Designing a minibinder against an MmcQ/YjbR family protein

The target was an MmcQ/YjbR family DNA-binding protein from Alteromonadaceae.

Target sequence: MNFEHFIQPFITSEELALSTMMGTSCLRFKGEFVSMYFAKEESLIVKLSPNRVNELIENGEGYEFNYTKKRFKEWVLIPLDFEESFGGYVDEAIDYAKLKVD

The starting point was a helical minibinder of 77 residues.

Starting sequence: NLSAKEAVRRLKEVLRFFAEEEFDEEDEEVFRRAERILREYKRKGQSLDELREALRKEFGAGIARTHFGFLAMILEQ

Predicted structure:
Amino acid sequence: MNFEHFIQPFITSEELALSTMMGTSCLRFKGEFVSMYFAKEESLIVKLSPNRVNELIENGEGYEFNYTKKRFKEWVLIPLDFEESFGGYVDEAIDYAKLKVD
Amino acid sequence: NLSAKEAVRRLKEVLRFFAEEEFDEEDEEVFRRAERILREYKRKGQSLDELREALRKEFGAGIARTHFGFLAMILEQ
């Protein structure tokens, strides 16, 4: 999965930019994190509302993003199995980022 | 060649960014256990697959997924 090639169609304004996190490409909206590809776990990371994250996990469409017994409330891992849905989740994450910066 | 201590420190920096909160003592214990596993990985010259499996055995699939994903990125830099 080449994230930079995948993400180019979504960069439709000056407010959306390729950036980096730990030397890995990510998409940001006005500096707010939107998405990156977590290659070692073959999953897309997207930032969404806590309710949407919970919904995706409950539906079996995403994995919780745990760092200890706690999990990140606004973050979900979408496995490569659902690659056809990545674009939709990126669109949702962009919308969420727009709400957070307003 | 990054030490286990420094690799875990960088892991914590990344995870703190996503968490947007301070780590409590239970969290810190998890990171101490991760550092021990990483010390064994380096001492024994294990593969990344062996590191992943050691993390899975210690923490279960969820936590291991997160830790391995970022540690592999950190160690490859």

The site on the target spanned strand residues such as Phe38 and Trp75, a loop carrying Met22, another running from Tyr63 to Glu74, and the helical pair Lys40 and Glu41. All structures and binding effects were predicted from modelled interfaces, not measured. Each variant was made by mutating the best design so far and was compared with it.

1. For the Leu15→Trp + Ile63→Val variant, the interface was predicted to bind worse. In the binder, Leu15 of helix 1 had rested against target Tyr67 and Phe72, and Ile63 of helix 4 against target Tyr67 and Thr68. The variant had no reliable placement. Enlarging one side chain while shortening the other may have spoiled the fit around this loop.

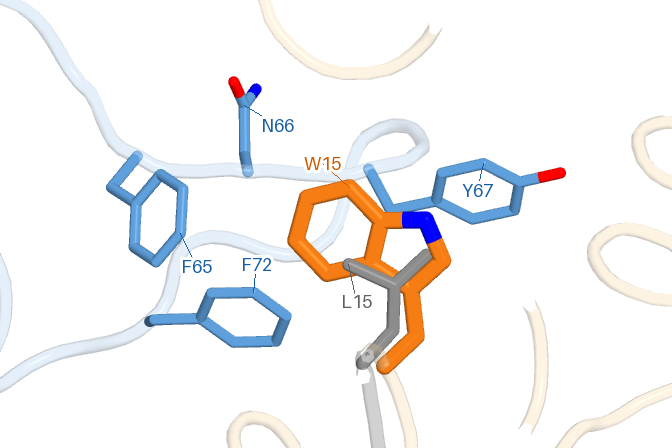
Leu15→Trp near target Tyr67 and Phe72, with the old side chain gray, the new one orange and target residues blue. Only one of the repeated predictions is pictured each time, with dashes for its possible hydrogen bonds; some don't hold up in repeat predictions, and the text doesn't count them.

2. With Phe18→Met + Ile63→His + Phe70→Ser + Ala72→Asp on the binder, predicted affinity decreased sharply. Binder Phe18 had met target Met21, Phe65, Phe72 and Trp75, while binder Phe70 had covered target Met22, Phe38 and Phe65. No convincing complex emerged, plausibly because both rings had left a hydrophobic surface.

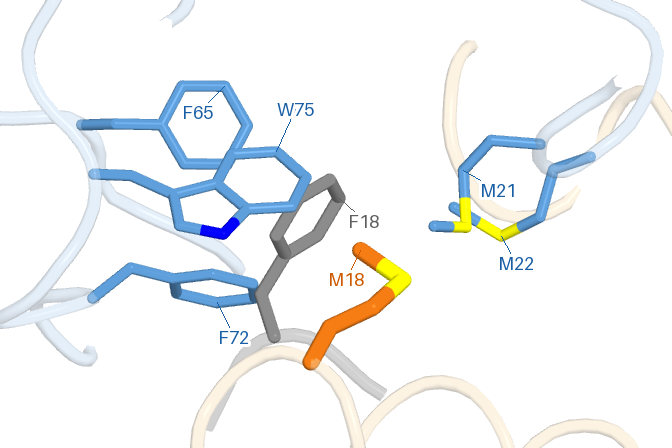
Phe18→Met among target Met21, Phe65, Phe72 and Trp75.

3. With Asp27→Glu + Ala72→Gln in place, predicted binding was weaker. Binder Asp27, in helix 2, had hydrogen-bonded to target Thr68 and paired with target Lys70; binder Ala72 had adjoined target Lys40. The charge was preserved, so added length at either position may have been the difficulty, although the docking was too uncertain to tell.

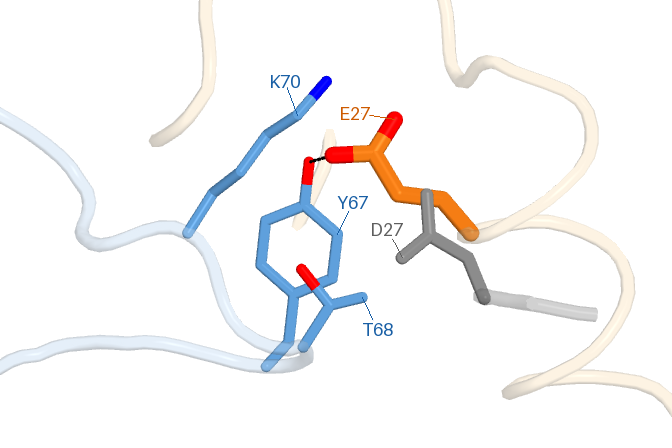
Asp27→Glu near target Thr68 and Lys70.

4. Gly62→Lys + Ile63→Lys came next, and modelled binding dropped steeply. Binder Gly62 had only grazed target Asn66. No dependable arrangement was found, perhaps because the lysines replaced a nonpolar contact with positive charge near target Lys69 and Lys70.

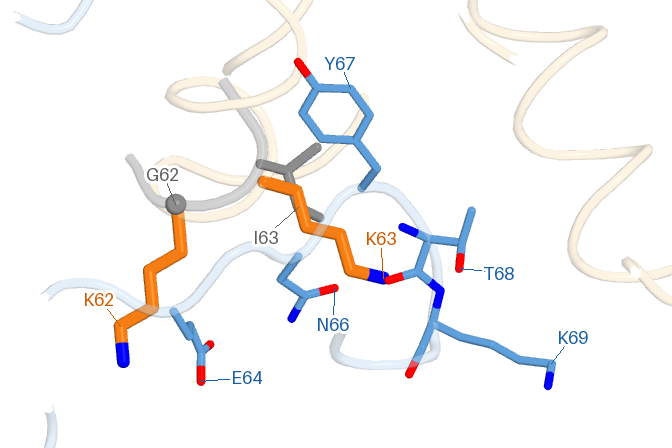
Gly62→Lys + Ile63→Lys near target Asn66, Tyr67, Thr68 and Lys69.

5. For the Ile63→Leu + Met73→Ala variant, the interface was expected to bind worse. Binder Leu63 kept target Tyr67 and Thr68 and added Asn66, while binder Phe31 reached target Thr68. Alanine, however, surrendered the contacts that binder Met73 had made from helix 4 with target Thr24 and Phe38. That loss may have outweighed the gains.

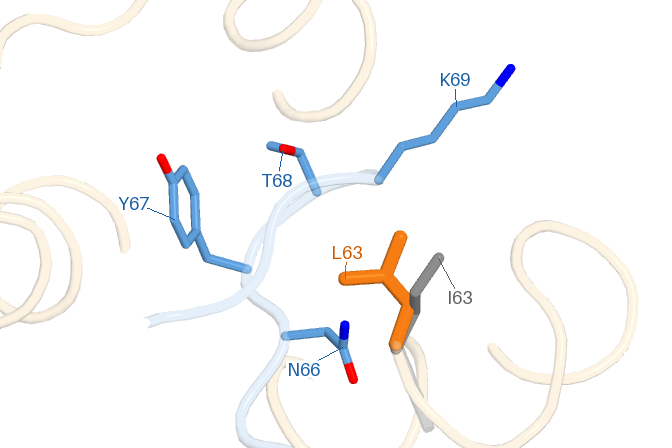
Ile63→Leu beside target Asn66, Tyr67 and Thr68.

6. With Leu15→Asn + Phe17→Tyr + Asp24→Phe + Arg65→His, computed affinity decreased greatly. Binder Asp24 had formed a salt bridge with target Lys70, and binder Arg65 had stretched across target Glu41, Tyr63 and Leu77, hydrogen-bonding to the Glu64 backbone. Phenylalanine could not supply the charge, nor histidine the reach, and the binder's position became uncertain.

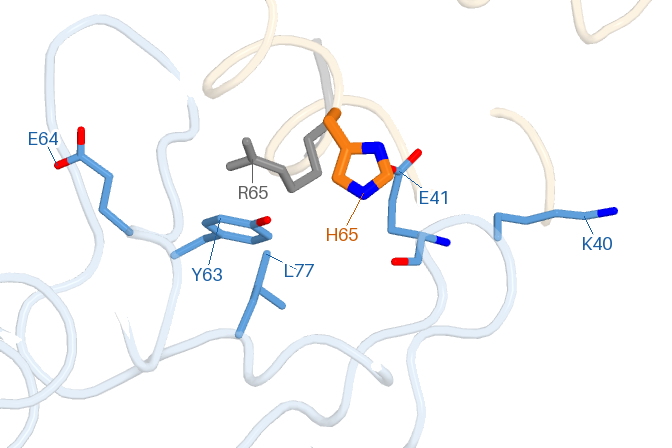
Arg65→His, laid onto the earlier design's pose, near target Glu41, Tyr63, Glu64 and Leu77.

7. With Ile63→Gln + Thr66→His in place, predicted binding was much weaker. Binder Thr66, in helix 4, had nestled against target Phe65 and hydrogen-bonded to the backbone of target Asn66. No trustworthy complex resulted. Histidine may have been too bulky there, and glutamine too polar to replace isoleucine.

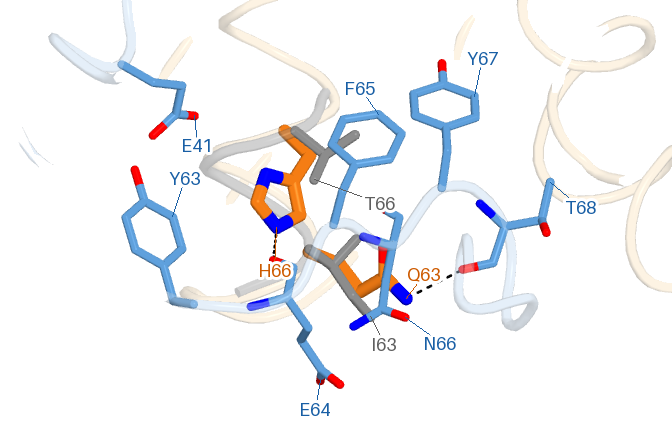
Ile63→Gln + Thr66→His near target Phe65, Asn66, Tyr67 and Thr68.

8. Leu15→Asp + Phe23→Tyr + Phe31→Met + Arg52→Glu was tried, and modelled binding fell heavily. Binder Arg52, in helix 3, had paired with target Glu41 and hydrogen-bonded to the target Lys40 backbone. Reversing its charge could have caused repulsion, while binder Asp15 would have brought an acid against aromatic rings. The docking was too doubtful to confirm either idea.

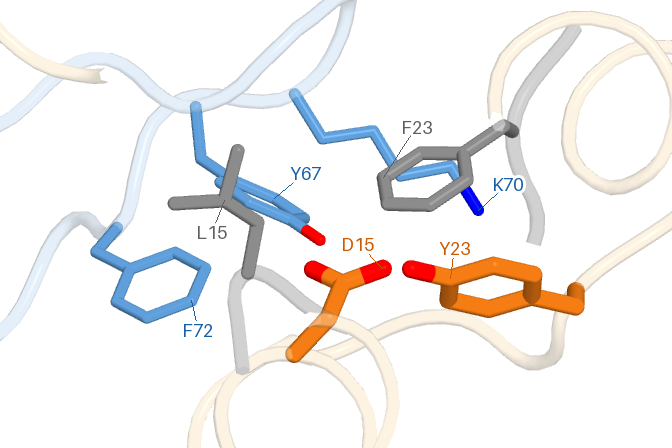
Leu15→Asp + Phe23→Tyr near target Tyr67, Lys70 and Phe72.

9. For the Phe31→Val + Ile63→Tyr + Phe70→Thr + Glu76→Lys variant, the interface was predicted to bind far worse. No clear binding mode appeared. Threonine offered much less nonpolar surface than binder Phe70, and lysine put a like charge where binder Glu76 had paired with target Lys40. Either could have contributed.

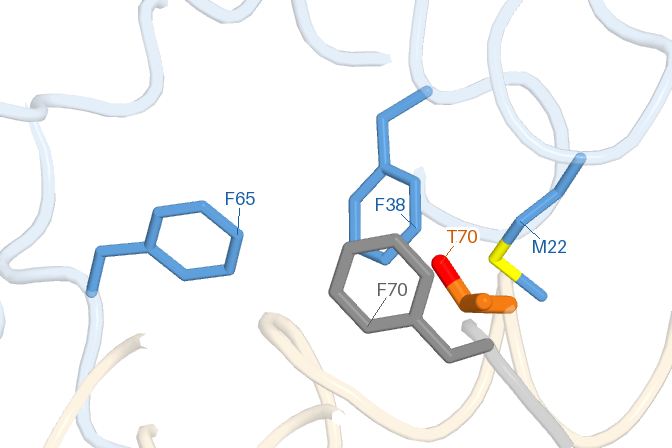
Phe70→Thr, laid onto the earlier design's pose, near target Met22, Phe38 and Phe65.

10. With Asp27→Glu + Ile63→Val + Arg65→Gln + Phe68→Leu on the binder, predicted affinity decreased markedly. Binder Phe68 had only skimmed target Lys40 and Glu41, but the other mutated residues had made substantial contacts. Glutamine lacked arginine's charge and length beside target Glu41, though without a credible complex no single cause stood out.

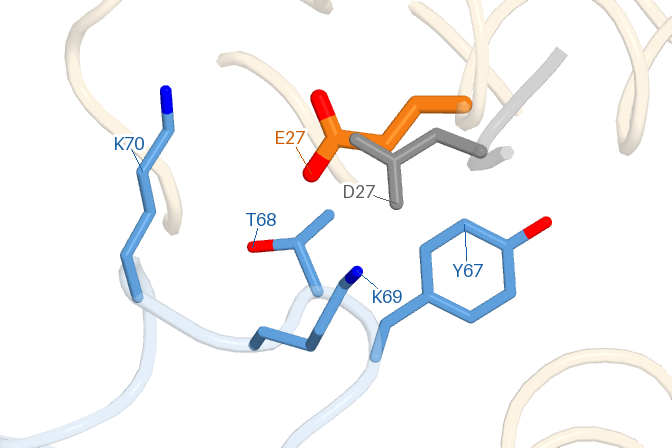
Asp27→Glu beside target Tyr67, Thr68 and Lys70.

11. With His67→Phe + Met73→Asn in place, predicted binding was much stronger, and this became the best design so far. Both positions lay in helix 4. Binder Phe67 stayed against target Tyr67 but gave up histidine's backbone hydrogen bond. Binder Asn73 left target Phe38, touched Gly23 and hydrogen-bonded to Thr24. Helix 1 gained contacts with target Met21 and Met22, while binder Phe18 lost its backbone hydrogen bond to target Trp75. A nonpolar ring beside the tyrosine and an amide beside the hydroxyl probably suited their partners, but the credit could not be divided.

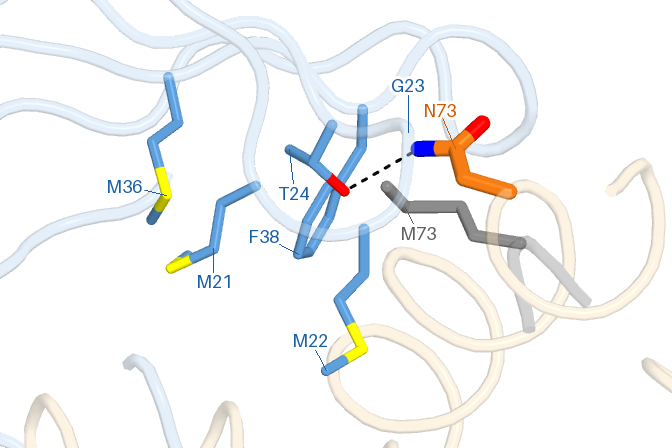
Met73→Asn near target Gly23, Thr24 and Phe38.

12. Ala19→Arg + Ala64→Arg + Phe68→Val + Asn73→Arg followed, and modelled binding dropped sharply. The mutations removed the asparagine that bonded to target Thr24 and the ring that now leaned on target Lys40 and Glu41. The binder found no settled position, possibly because long arginines crowded places that had held small residues.

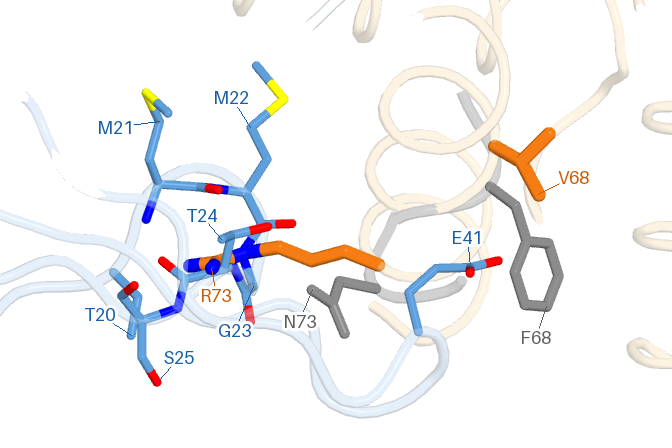
Asn73→Arg + Phe68→Val, laid onto the earlier design's pose, near target Gly23, Thr24 and Glu41.

13. For the Leu15→Lys + Glu21→Ser variant, the interface was expected to bind far worse. The binder docked differently. Its Lys15 kept no lasting contact where leucine had met target Tyr67 and Phe72, and its loop residue Ser21 now touched target Phe72. A charge at position 15 probably suited those rings poorly.

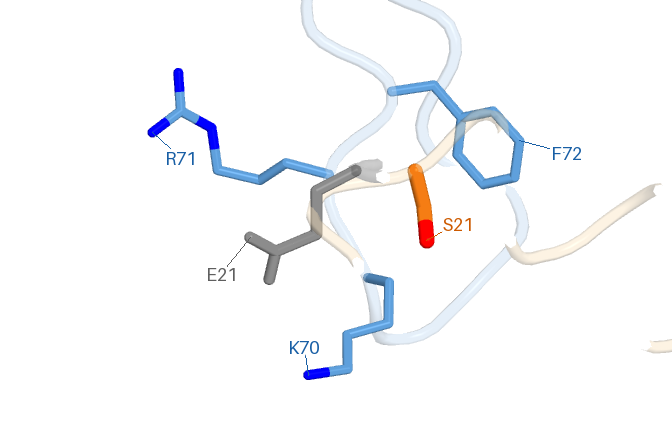
Glu21→Ser near target Lys70, Arg71 and Phe72, with the old binder laid onto the new pose.

14. With Glu21→Asp + Glu26→Gln, computed affinity roughly matched that of the best design so far, which was retained. Binder Glu21 had only brushed target Tyr67 and Lys70, and binder Glu26 had paired with target Lys69. Neither replacement held a contact, suggesting that this salt bridge had contributed little, as exposed ones often do.

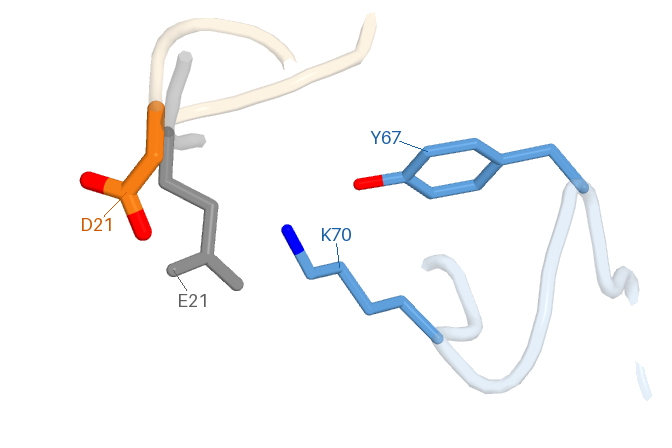
Glu21→Asp near target Tyr67 and Lys70.

15. With Glu21→Gln + Phe70→Met in place, predicted binding was far weaker. Binder Phe70 had been seated among target Thr24, Met36, Phe38 and Phe65, and the variant could not be placed with confidence. Since position 21 had just tolerated a change, the likelier cause was exchanging a broad, rigid ring for flexible methionine.

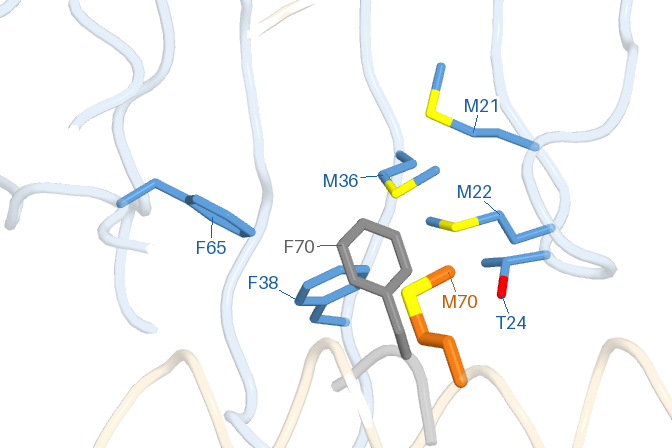
Phe70→Met among target Thr24, Met36, Phe38 and Phe65.

16. Arg10→Lys + Phe17→Ala + Ala34→Ile + Thr66→Val was tried, and modelled binding rose, making this the best design so far. Binder Val66 gave up threonine's hydrogen bond and lay against target Phe38 and Phe65, where a methyl plausibly fitted better than a hydroxyl. Binder Lys10 kept target Met22, Ala17 lost the contact with target Phe33, and Ile34 stayed off the interface. Elsewhere, binder Leu15 shifted from target Tyr67 to Phe65, and binder Glu21 and Glu22 engaged target Arg71 through a salt bridge and a backbone hydrogen bond, respectively. No mutation's share was isolated.

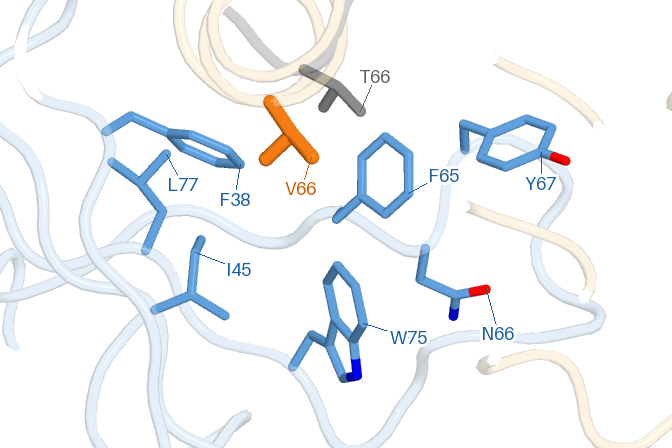
Thr66→Val near target Phe38, Phe65 and Asn66.

17. For the Leu15→Phe + Phe67→Gln variant, the interface was predicted to bind much worse. Binder Phe15 traded target Phe65 and Phe72 for Tyr67. Binder Gln67 hydrogen-bonded to the target Tyr67 backbone but lost Phe65, and the binder's loop released target Arg71. The new hydrogen bond apparently could not make up for the disturbed packing.

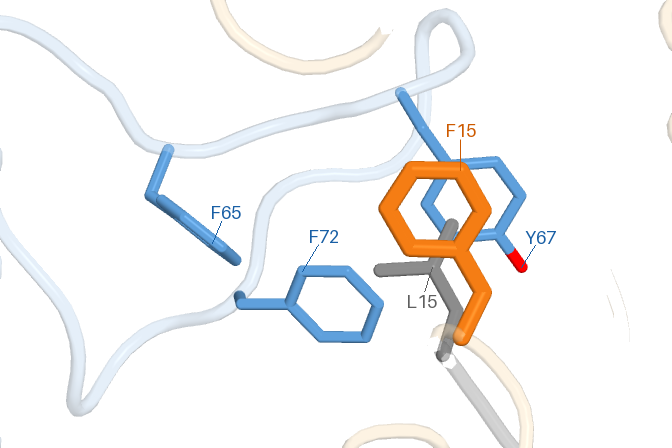
Leu15→Phe near target Phe65, Tyr67 and Phe72.

18. With Val14→Gly + Phe18→Leu on the binder, predicted affinity decreased steeply. Binder Leu18 kept target Met21, Phe33 and Trp75 and added Phe65 and Phe72. Yet binder Gly14 scarcely reached target Met21, which valine had covered, and binder Lys10 and Glu13 left target Met22. Smaller side chains, together with glycine's flexibility, may have loosened helix 1.

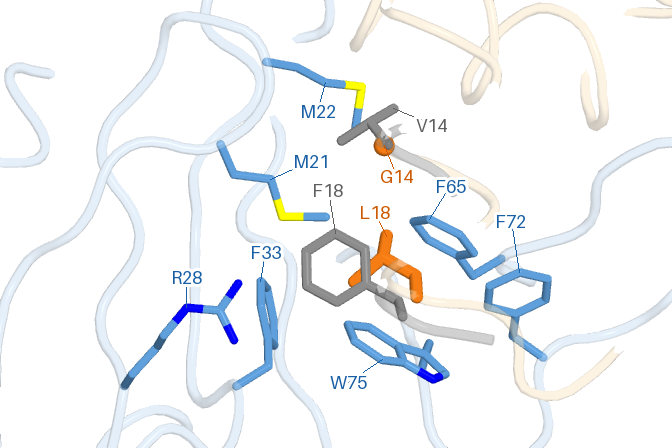
Val14→Gly + Phe18→Leu near target Met21, Met22, Phe33 and Trp75.

19. With Phe18→Tyr + Ala19→His + Glu20→Arg + Gln77→Glu in place, predicted binding was far weaker. Binder Tyr18 retained phenylalanine's partners, while binder His19 and Glu77 hydrogen-bonded to target Tyr67 and the target Gly23 backbone, respectively. However, binder Arg20 lost glutamate's salt bridge to target Lys100, binder Leu15 left target Phe65 and Phe72, and binder Glu21 released target Arg71. These losses may have mattered more than the new bonds.

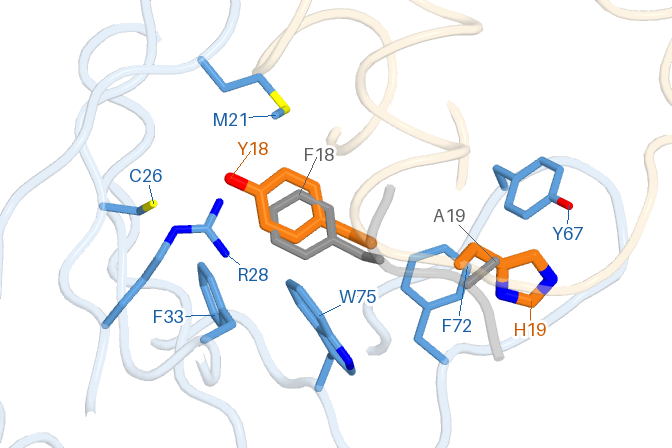
Phe18→Tyr + Ala19→His near target Met21, Phe33, Tyr67 and Trp75.

The best design overall was variant 16, which carried His67→Phe + Met73→Asn together with Arg10→Lys + Phe17→Ala + Ala34→Ile + Thr66→Val. Its interface was modelled with confidence, and it was predicted to bind far better than the starting design.

Final sequence: NLSAKEAVRKLKEVLRAFAEEEFDEEDEEVFRRIERILREYKRKGQSLDELREALRKEFGAGIARVFFGFLANILEQ

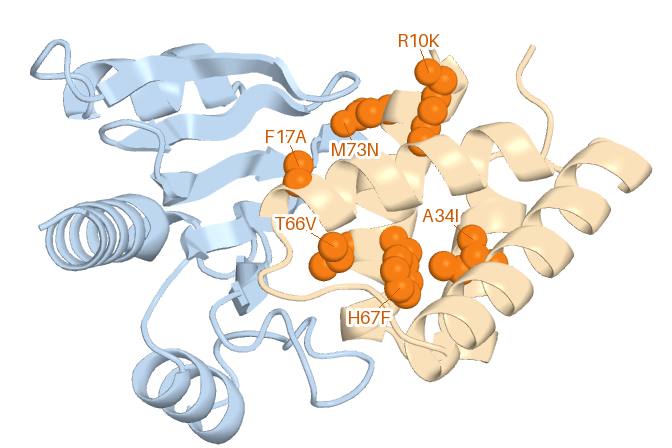
The whole final complex, with the target pale blue, the binder pale orange and side chains that differ from the start as orange spheres.

For this target, the predictions favored a closely fitted nonpolar center, though mutations always came in groups and individual preferences remained inferences. On binder helix 4, that meant branched Ile63 and Val66 and aromatic Phe67 around target Phe65 and Tyr67, with the ring of Phe70 against target Met36, Phe38 and Trp75. On helix 1, it meant Val14 against target Met21, Leu15 against target Phe65 and Phe72, and Phe18 against target Met21, Phe33 and Trp75.

Around that center, they favored matched polar partners: a short amide at binder position 73 for target Thr24, arginines at 52 and 65 near target Glu41, an acid at 76 for target Lys40, and acids such as binder Asp24 and Asp27 facing target Lys70 and Arg71.

They disfavored charged or larger aromatic residues at binder positions 15 and 63, losing the ring at 70, shrinking 14 and 18 together, and reversing charges in salt bridges. New hydrogen bonds did not rescue predicted binding when the nonpolar packing slipped.